The target is UPF0235 protein CA12_25250, from bacteria.

Target sequence: MTAAPAATLTVKVVPGASRSAVVGWLGEALKVRVAAPPERGKANAAVLALLAEALGVPQQAVTLAAGPTSPRKTIRVEGLSNTEVRRRLGG

Starting antibody Fv, numbered sequentially along each chain: VH: DVQLKQSGSSLVQPSQSLSVTCTVSGFSLTKYGVHWVRQSPGKGLEWLGVIWRSGVEMYNAAFISRLSITKDNSKSQVFFKMNSLQARDTAIYYCARDKSPGYGRKAMAYWGQGTSVTVSS VL: DIQVTQTPSSLSASLGGKVTITCKTSQDVSKYFAWYQHKPGKGPRLLIHYASTLQPGIPSRFSGSGSGRDYSFSISNLEPEDIATYYCLQYEGRWTFGGGTKLEIK

Co-folded model of the target and the binder:
């Protein structure tokens, strides 16, 4: 086991919104809106930036683990446990 | 010298909207998050939401359906709008800045003077 | 979200005395915990953050302690300007205030 905690988080992404926001939980997935178009990785970058901000962690701590072309994405978070991620996002 | 100066209406009819502008100085909205908090006679202090430096918004779940926080970085202004006010929304509304810039969980260190809002019957 | 229970809701104490206010959280908040003083006509004043760290300019007669789900705040050598309502805040999750404690000095 590593000494540092890590978490995974499933998000459901709505791209092309006027503003970026954490919407809320849909079961085990977090719904987010991002002010970025869906193509060329722009929505992915916006999702990672949104989560880093909402979780209060450095940008580099948040990476895409799965779903680069899917509205349902798996996000890896370094430095927080699954429990801590849920707490910070209201889940 | 960090300052948050609030404006907006003080008397609102039931079911109408509240708008409050928080004009900041002594820091940049591109570096700090700004929160909104209210103080009501029955509940004391209650956190409503935040807009971070990047423009990402997060809200208290009880308010997300009727609350909007936006900003204009170039004007140093944060805008609070809440719809469908009722008598229980009578409170003093505050804007407040994060303690420090950068990442991390933060308390709010600098507060506006408050905007007193009464919702008449 | 994380619930916060603050006790007592009010208290009365003598000048020069000491008071203690407690807050309990429904989940571990890992010392992301703060204490505020609130007087009428003013915005809340941050006294303590990260459970025990005193804000610059706050007198050392204010103190905080705790971890996990249990947090305490004390004022020693009470002065007339300490008349206020005091609130705790957890900020590990979404920000949640305690219900407040109204302090009177007799």
């Amino acid at each position: 086991m590593t000494a540092a905690p890590a978490a995974t988080l499933t998000v459901k992404v709505v791209p092309g919104a006027s503003r970026s926001a954490v919407v809320g939980w849909l079961g085990e997935a977090l719904k987010v809106r991002v002010a970025a178009p869906p193509e060329r990785g722009k929505a992915n970058a916006a999702v990672l930036a949104l989560l880093a901000e909402a979780l209060g962690v450095p940008q580099q701590a948040v990476t895409l683990a799965a779903g680069p072309t899917s509205p349902r994405k798996t996000i890896r978070v370094e430095g927080l446990s699954n429990t801590e991620v849920r707490r910070r996002l209201g889940g | 010298d960090v300052q948050l100066k609030q404006s907006g209406s003080s008397l609102v009819q039931p079911s109408q909207s509240l708008s409050v502008t928080c004009t900041v100085s002594g820091f940049s909205l591109t570096k700090y998050g700004v929160h909104w908090v209210r103080q009501s006679p029955g509940k004391g202090l209650e956190w409503l939401g935040v807009i971070w430096r990047s423009g990402v918004e997060m809200y208290n779940a009880a308010f997300i359906s009727r609350l909007s926080i936006t900003k204009d970085n170039s004007k140093s202004q944060v805008f609070f709008k809440m719809n469908s006010l009722q008598a229980r929304d009578t409170a003093i509304y505050y804007c407040a800045r994060d303690k420090s810039p950068g990442y991390g969980r933060k308390a709010m260190a600098y507060w506006g003077q408050g905007t007193s809002v009464t919702v008449s019957s | 979200d994380i619930q916060v229970t603050q006790t007592p809701s009010s208290l009365s104490a003598s000048l020069g005395g000491k008071v203690t206010i407690t807050c309990k959280t429904s989940q571990d908040v890992s010392k992301y915990f703060a204490w505020y003083q609130h007087k009428p006509g003013k915005g809340p004043r941050l006294l303590i953050h990260y459970a025990s760290t005193l804000q610059p300019g706050i007198p050392s007669r204010f103190s905080g302690s705790g971890s996990g789900r249990d947090y305490s705040f004390s004022i020693s050598n009470l002065e007339p300007e300490d008349i206020a309502t005091y609130y705790c805040l957890q900020y590990e999750g979404r920000w949640t205030f305690g219900g407040g404690t109204k302090l009177e000095i007799k």

All structures and binding effects here are computed rather than measured, and they may be mistaken.

The first mutant combines heavy-chain W52T and G55S in CDR-H2. W52 rests against the target's helical E53 and A54, while G55 only grazes target S20. The pair is computed to be favorable and becomes the parent. T52 packs against E53 and hydrogen-bonds to it, S55 remains peripheral, and heavy-chain M58 trades target L89 for A54. A hydroxyl plausibly suits the carboxylate, though neither mutation is tested alone.

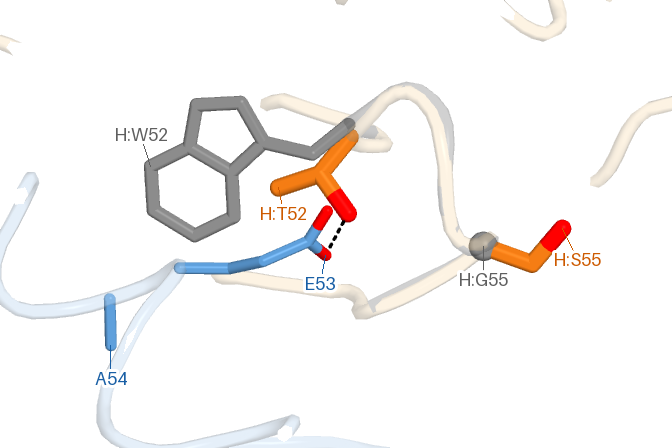
Heavy-chain W52T and G55S near target E53 and A54, with old side chains gray, new ones orange and target residues blue. In every panel, a dashed line is a polar contact in that particular model; the discussion ignores those that don't recur across predictions.

Heavy-chain V56Q replaces a CDR-H2 valine that packs against target L50. It is predicted to weaken binding greatly. No reliable complex emerges, perhaps because a longer, polar side chain fits poorly against the leucine.

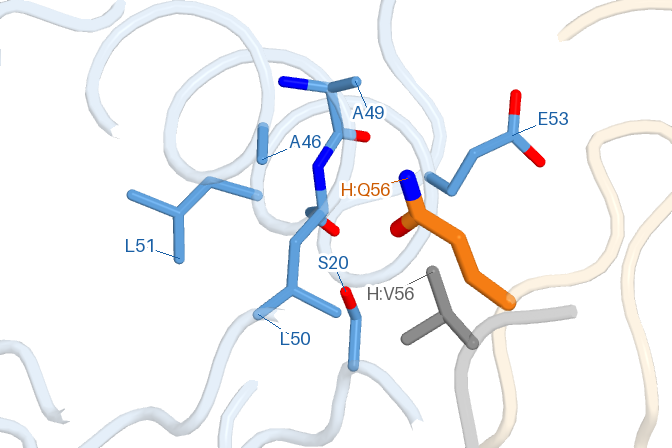
Heavy-chain V56Q with target S20, A46, A49, L50, L51 and E53.

Heavy-chain R53N and E57N change two charged CDR-H2 residues. R53 forms a salt bridge with target E53. E57 forms one with target R19, packs against R19 and A21, and makes backbone hydrogen bonds with S20 and V22. By the score, this mutant is far inferior. Its placement is uncertain, and losing both charge pairs is a likely cause, although their shares cannot be separated here.

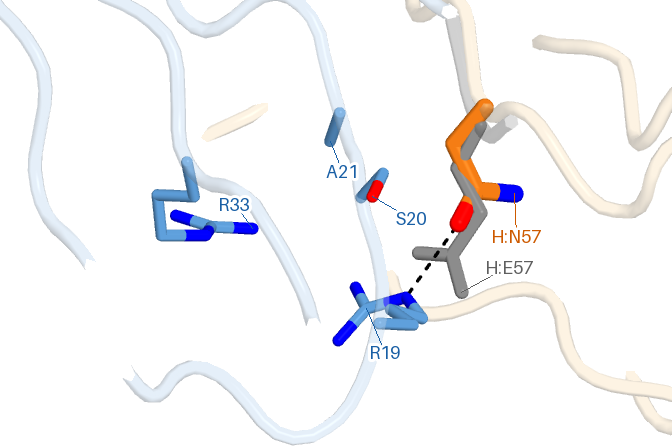
Heavy-chain E57N with target R19, S20, A21 and R33.

In CDR-H3, heavy-chain Y103Q replaces a ring lying against target V57 and P58. The mutation is computed to be unfavorable. Q103 merely brushes target A52, E53 and V57, and heavy-chain G104 loses its backbone hydrogen bond to target G56. Glutamine probably cannot cover this nonpolar loop as a flat ring does.

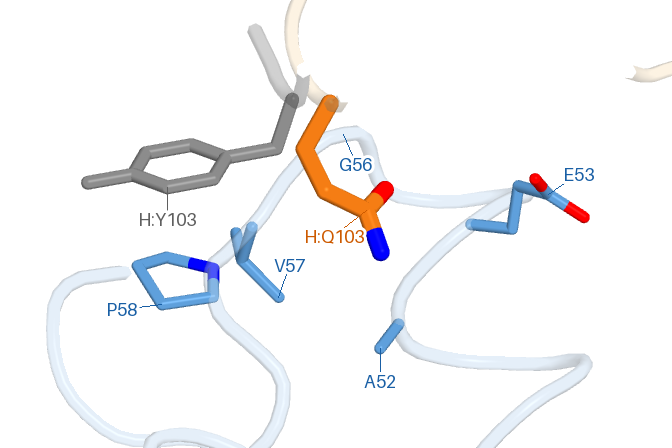
Heavy-chain Y103Q with target A52, E53, G56, V57 and P58.

Light-chain G93V adds a side chain in CDR-L3, where glycine makes only faint contact with target R87 and R88. A large weakening of binding is predicted. The model finds no convincing pose. Valine may crowd the arginines or resist a backbone shape that glycine adopts easily.

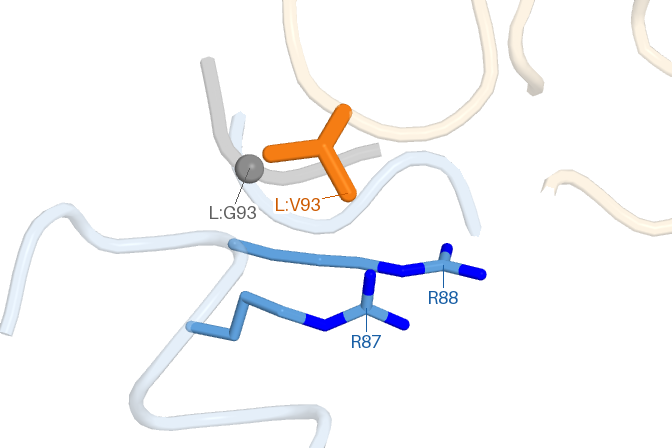
Light-chain G93V with target R87 and R88.

Light-chain G93I puts isoleucine at the same glycine beside target R87 and R88. The result is far inferior by the score, again without a dependable pose. Both replacements branch next to the backbone, so limited room or flexibility could explain both.

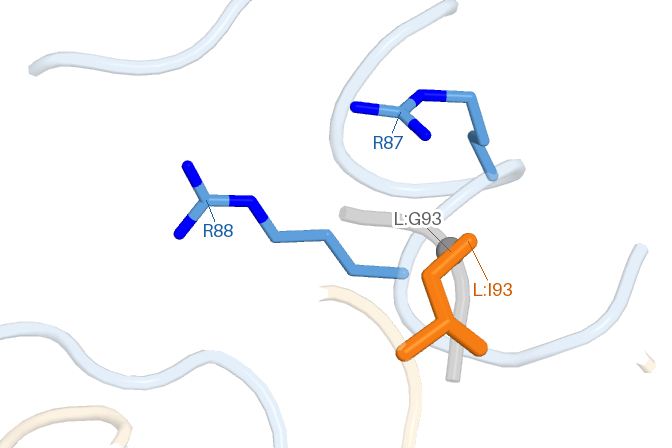
Light-chain G93I with target R87 and R88.

Heavy-chain T52V swaps a methyl for the hydroxyl of the threonine that hydrogen-bonds to target E53. This is computed to be strongly unfavorable. The binding mode cannot be resolved. Since the two residues are nearly the same shape, the hydroxyl seems important for a small side chain here, whereas the original tryptophan may have compensated with its broad surface.

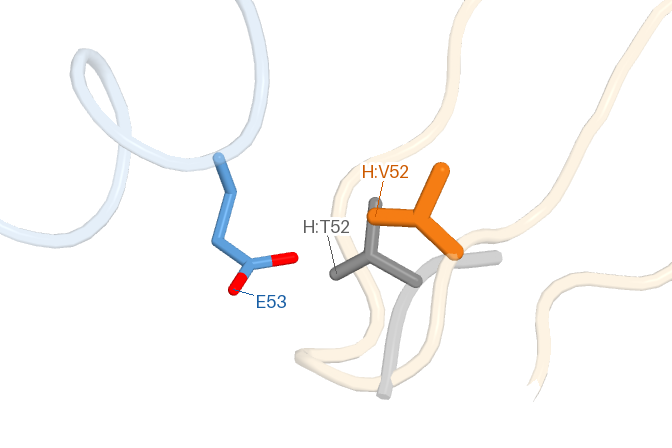
Heavy-chain T52V with target E53.

Heavy-chain G104N alters the CDR-H3 glycine whose backbone hydrogen-bonds to that of target G56. Predicted binding is essentially unchanged, and the parent stays. N104 keeps only marginal contact with G56. The hydrogen bond therefore looks dispensable, suggesting that Y103Q suffered mainly from lost packing.

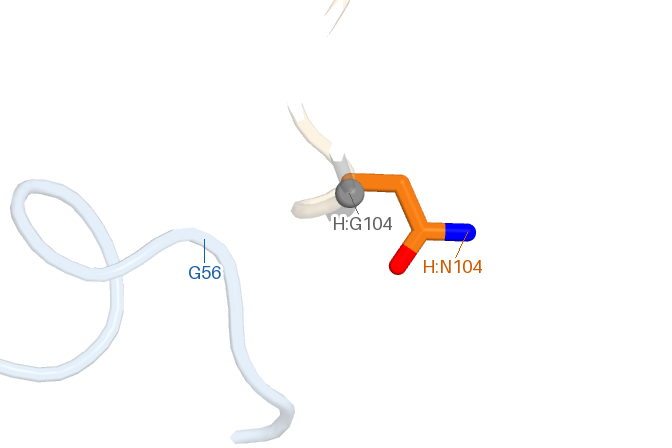
Heavy-chain G104N with target G56.

The next mutant pairs heavy-chain T52N with light-chain R94E. T52 hydrogen-bonds to target E53, while R94, in CDR-L3, hydrogen-bonds to the backbone of target L89 and packs against G90. Together they are predicted to weaken binding severely. No trustworthy pose results. Asparagine may misplace the hydrogen-bond donor, and glutamate cannot donate to a backbone carbonyl, so either could be responsible.

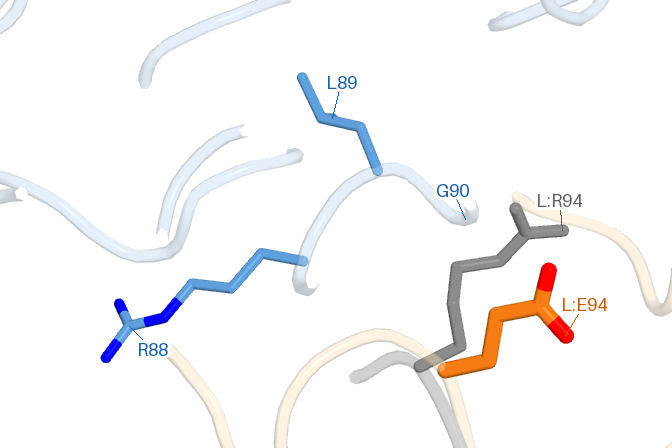
Light-chain R94E, laid onto the parent's pose, with target R88, L89 and G90.

Heavy-chain V56D comes with heavy-chain R105V. V56 contacts target L50, and R105, in CDR-H3, hydrogen-bonds to the backbone of target L55 while lying against the like-charged R88. The combination is computed to be highly unfavorable. The antibody has no well-defined placement. An aspartate between the target's nonpolar L50 and acidic E53 is a plausible cause, but the effect of R105V alone is unknown.

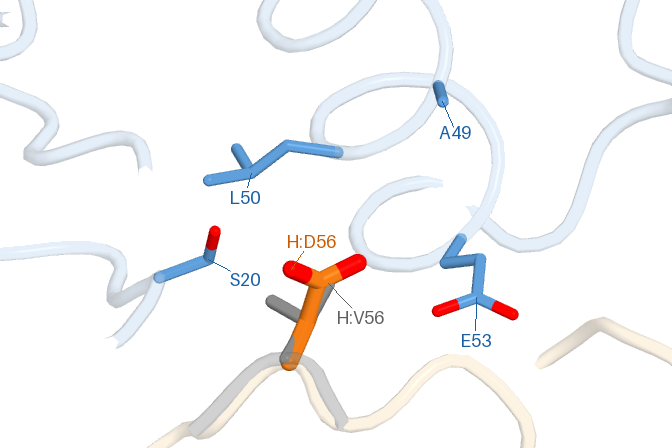
Heavy-chain V56D, laid onto the parent's pose, with target S20, A49, L50 and E53.

Heavy-chain R53N, now alone, changes the arginine paired with target E53. The score places it far below the parent. N53 hardly reaches E53, and three hydrogen bonds to the target disappear: heavy-chain S54 to E53, heavy-chain G104 to G56, and light-chain D28 to R87. The salt bridge seems to steady the whole interface. Its loss could account for the earlier double mutant, leaving the effect of E57N unresolved.

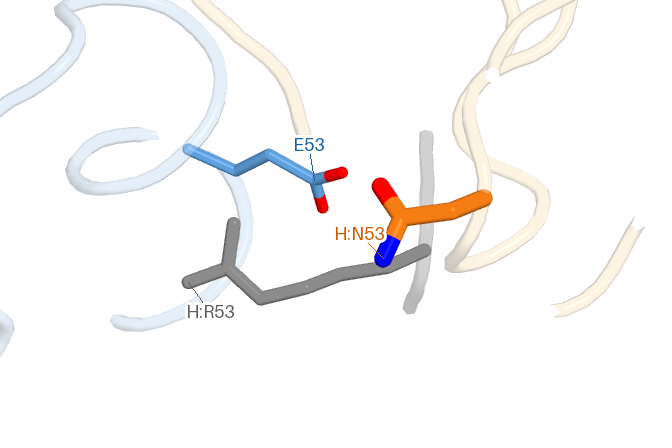
Heavy-chain R53N with target E53.

Heavy-chain R105P replaces the arginine that bonds to the target's L55 backbone and sits against R88. It is predicted to strengthen binding, and the mutant becomes the parent. P105 still packs against R88, although the L55 bond is gone. Light-chain Q27 also loses a hydrogen bond to target R87, and light-chain E92 its packing on R88. Relief of charge repulsion, perhaps with a stiffer loop, apparently outweighs these losses.

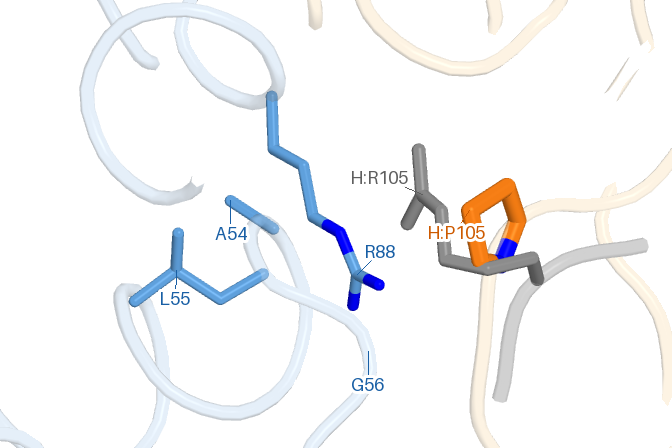
Heavy-chain R105P with target A54, L55, G56 and R88.

Heavy-chain V56A shortens the valine resting on target L50. Binding is predicted to weaken sharply. A56 only skims target S20, L50 and E53. Heavy-chain S54 gains packing on E53 and light-chain R94 a hydrogen bond to the target's L89 backbone, but these do not compensate. Taken with the glutamine and aspartate mutants, this suggests a need for nonpolar bulk of about valine's size.

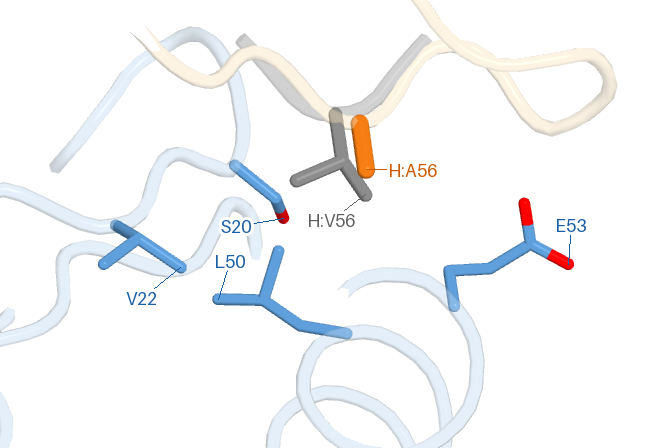
Heavy-chain V56A with target S20, V22, L50 and E53.

Heavy-chain R53E and light-chain E92R reverse two charges. R53 pairs with target E53, and E92, in CDR-L3, forms salt bridges with target R87 and R88. This mutant is far inferior by the score. No credible complex is found. Each new residue would face its own charge, so repulsion is likely, though the contribution of each is unknown.

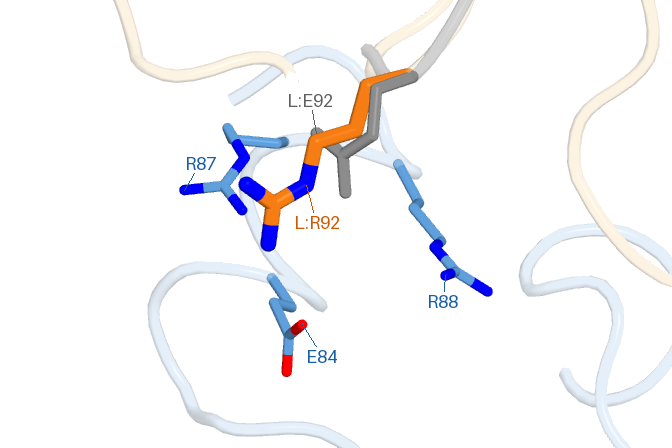
Light-chain E92R, laid onto the parent's pose, with target E84, R87 and R88.

Light-chain R94Y changes an arginine that, in the current parent, only loosely approaches target V22 and R87 through G90. The mutation is computed to be favorable and is kept. Y94 packs against target R88, L89 and G90, and light-chain D1 gains a backbone hydrogen bond with target G91. Heavy-chain S54 loses a hydrogen bond to target E53, and light-chain E92 its salt bridge to R88. The neutral ring probably covers this arginine-rich helix end better than another positive side chain.

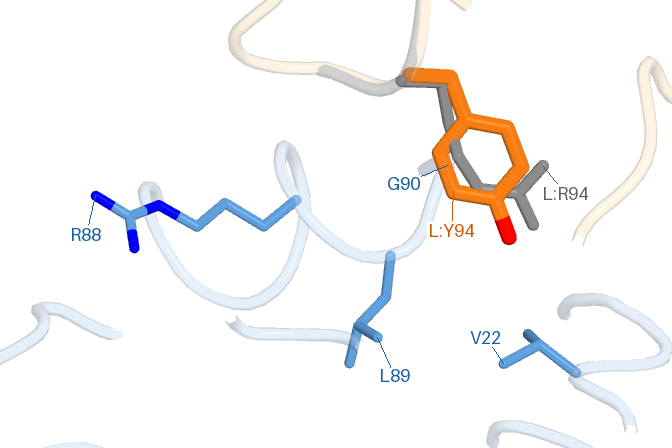
Light-chain R94Y with target V22, R88, L89 and G90.

The best design carries heavy-chain W52T, G55S and R105P with light-chain R94Y. It is far superior to the start by the score, and its interface is modelled with confidence.

Final sequence: VH: DVQLKQSGSSLVQPSQSLSVTCTVSGFSLTKYGVHWVRQSPGKGLEWLGVITRSSVEMYNAAFISRLSITKDNSKSQVFFKMNSLQARDTAIYYCARDKSPGYGPKAMAYWGQGTSVTVSS VL: DIQVTQTPSSLSASLGGKVTITCKTSQDVSKYFAWYQHKPGKGPRLLIHYASTLQPGIPSRFSGSGSGRDYSFSISNLEPEDIATYYCLQYEGYWTFGGGTKLEIK

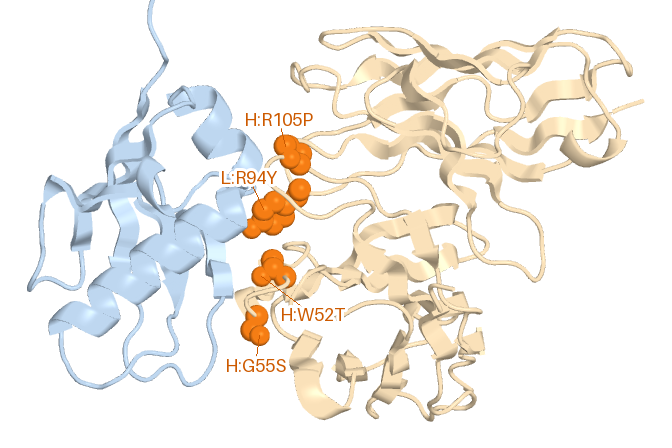
The final complex, with the target pale blue, the antibody pale orange and the side chains that differ from the start as orange spheres.

For this target, the predictions favor meeting E53 with a positive charge at heavy-chain 53 and a threonine hydroxyl at heavy-chain 52. They favor compact nonpolar bulk at heavy-chain 56 against target L50, and an aromatic ring at heavy-chain 103 over target V57 and P58. Around target R88, they prefer neutral packing from proline at heavy-chain 105 and tyrosine at light-chain 94. Heavy-chain E57 and light-chain E92 pair with target R19 and R87 in the final model, though neither is tested alone. Heavy-chain 104 tolerates asparagine. The predictions argue against branched side chains in place of light-chain G93, polar or undersized residues at heavy-chain 56, removing the hydroxyl or charge that meets target E53, and placing positive charge against target R87 and R88.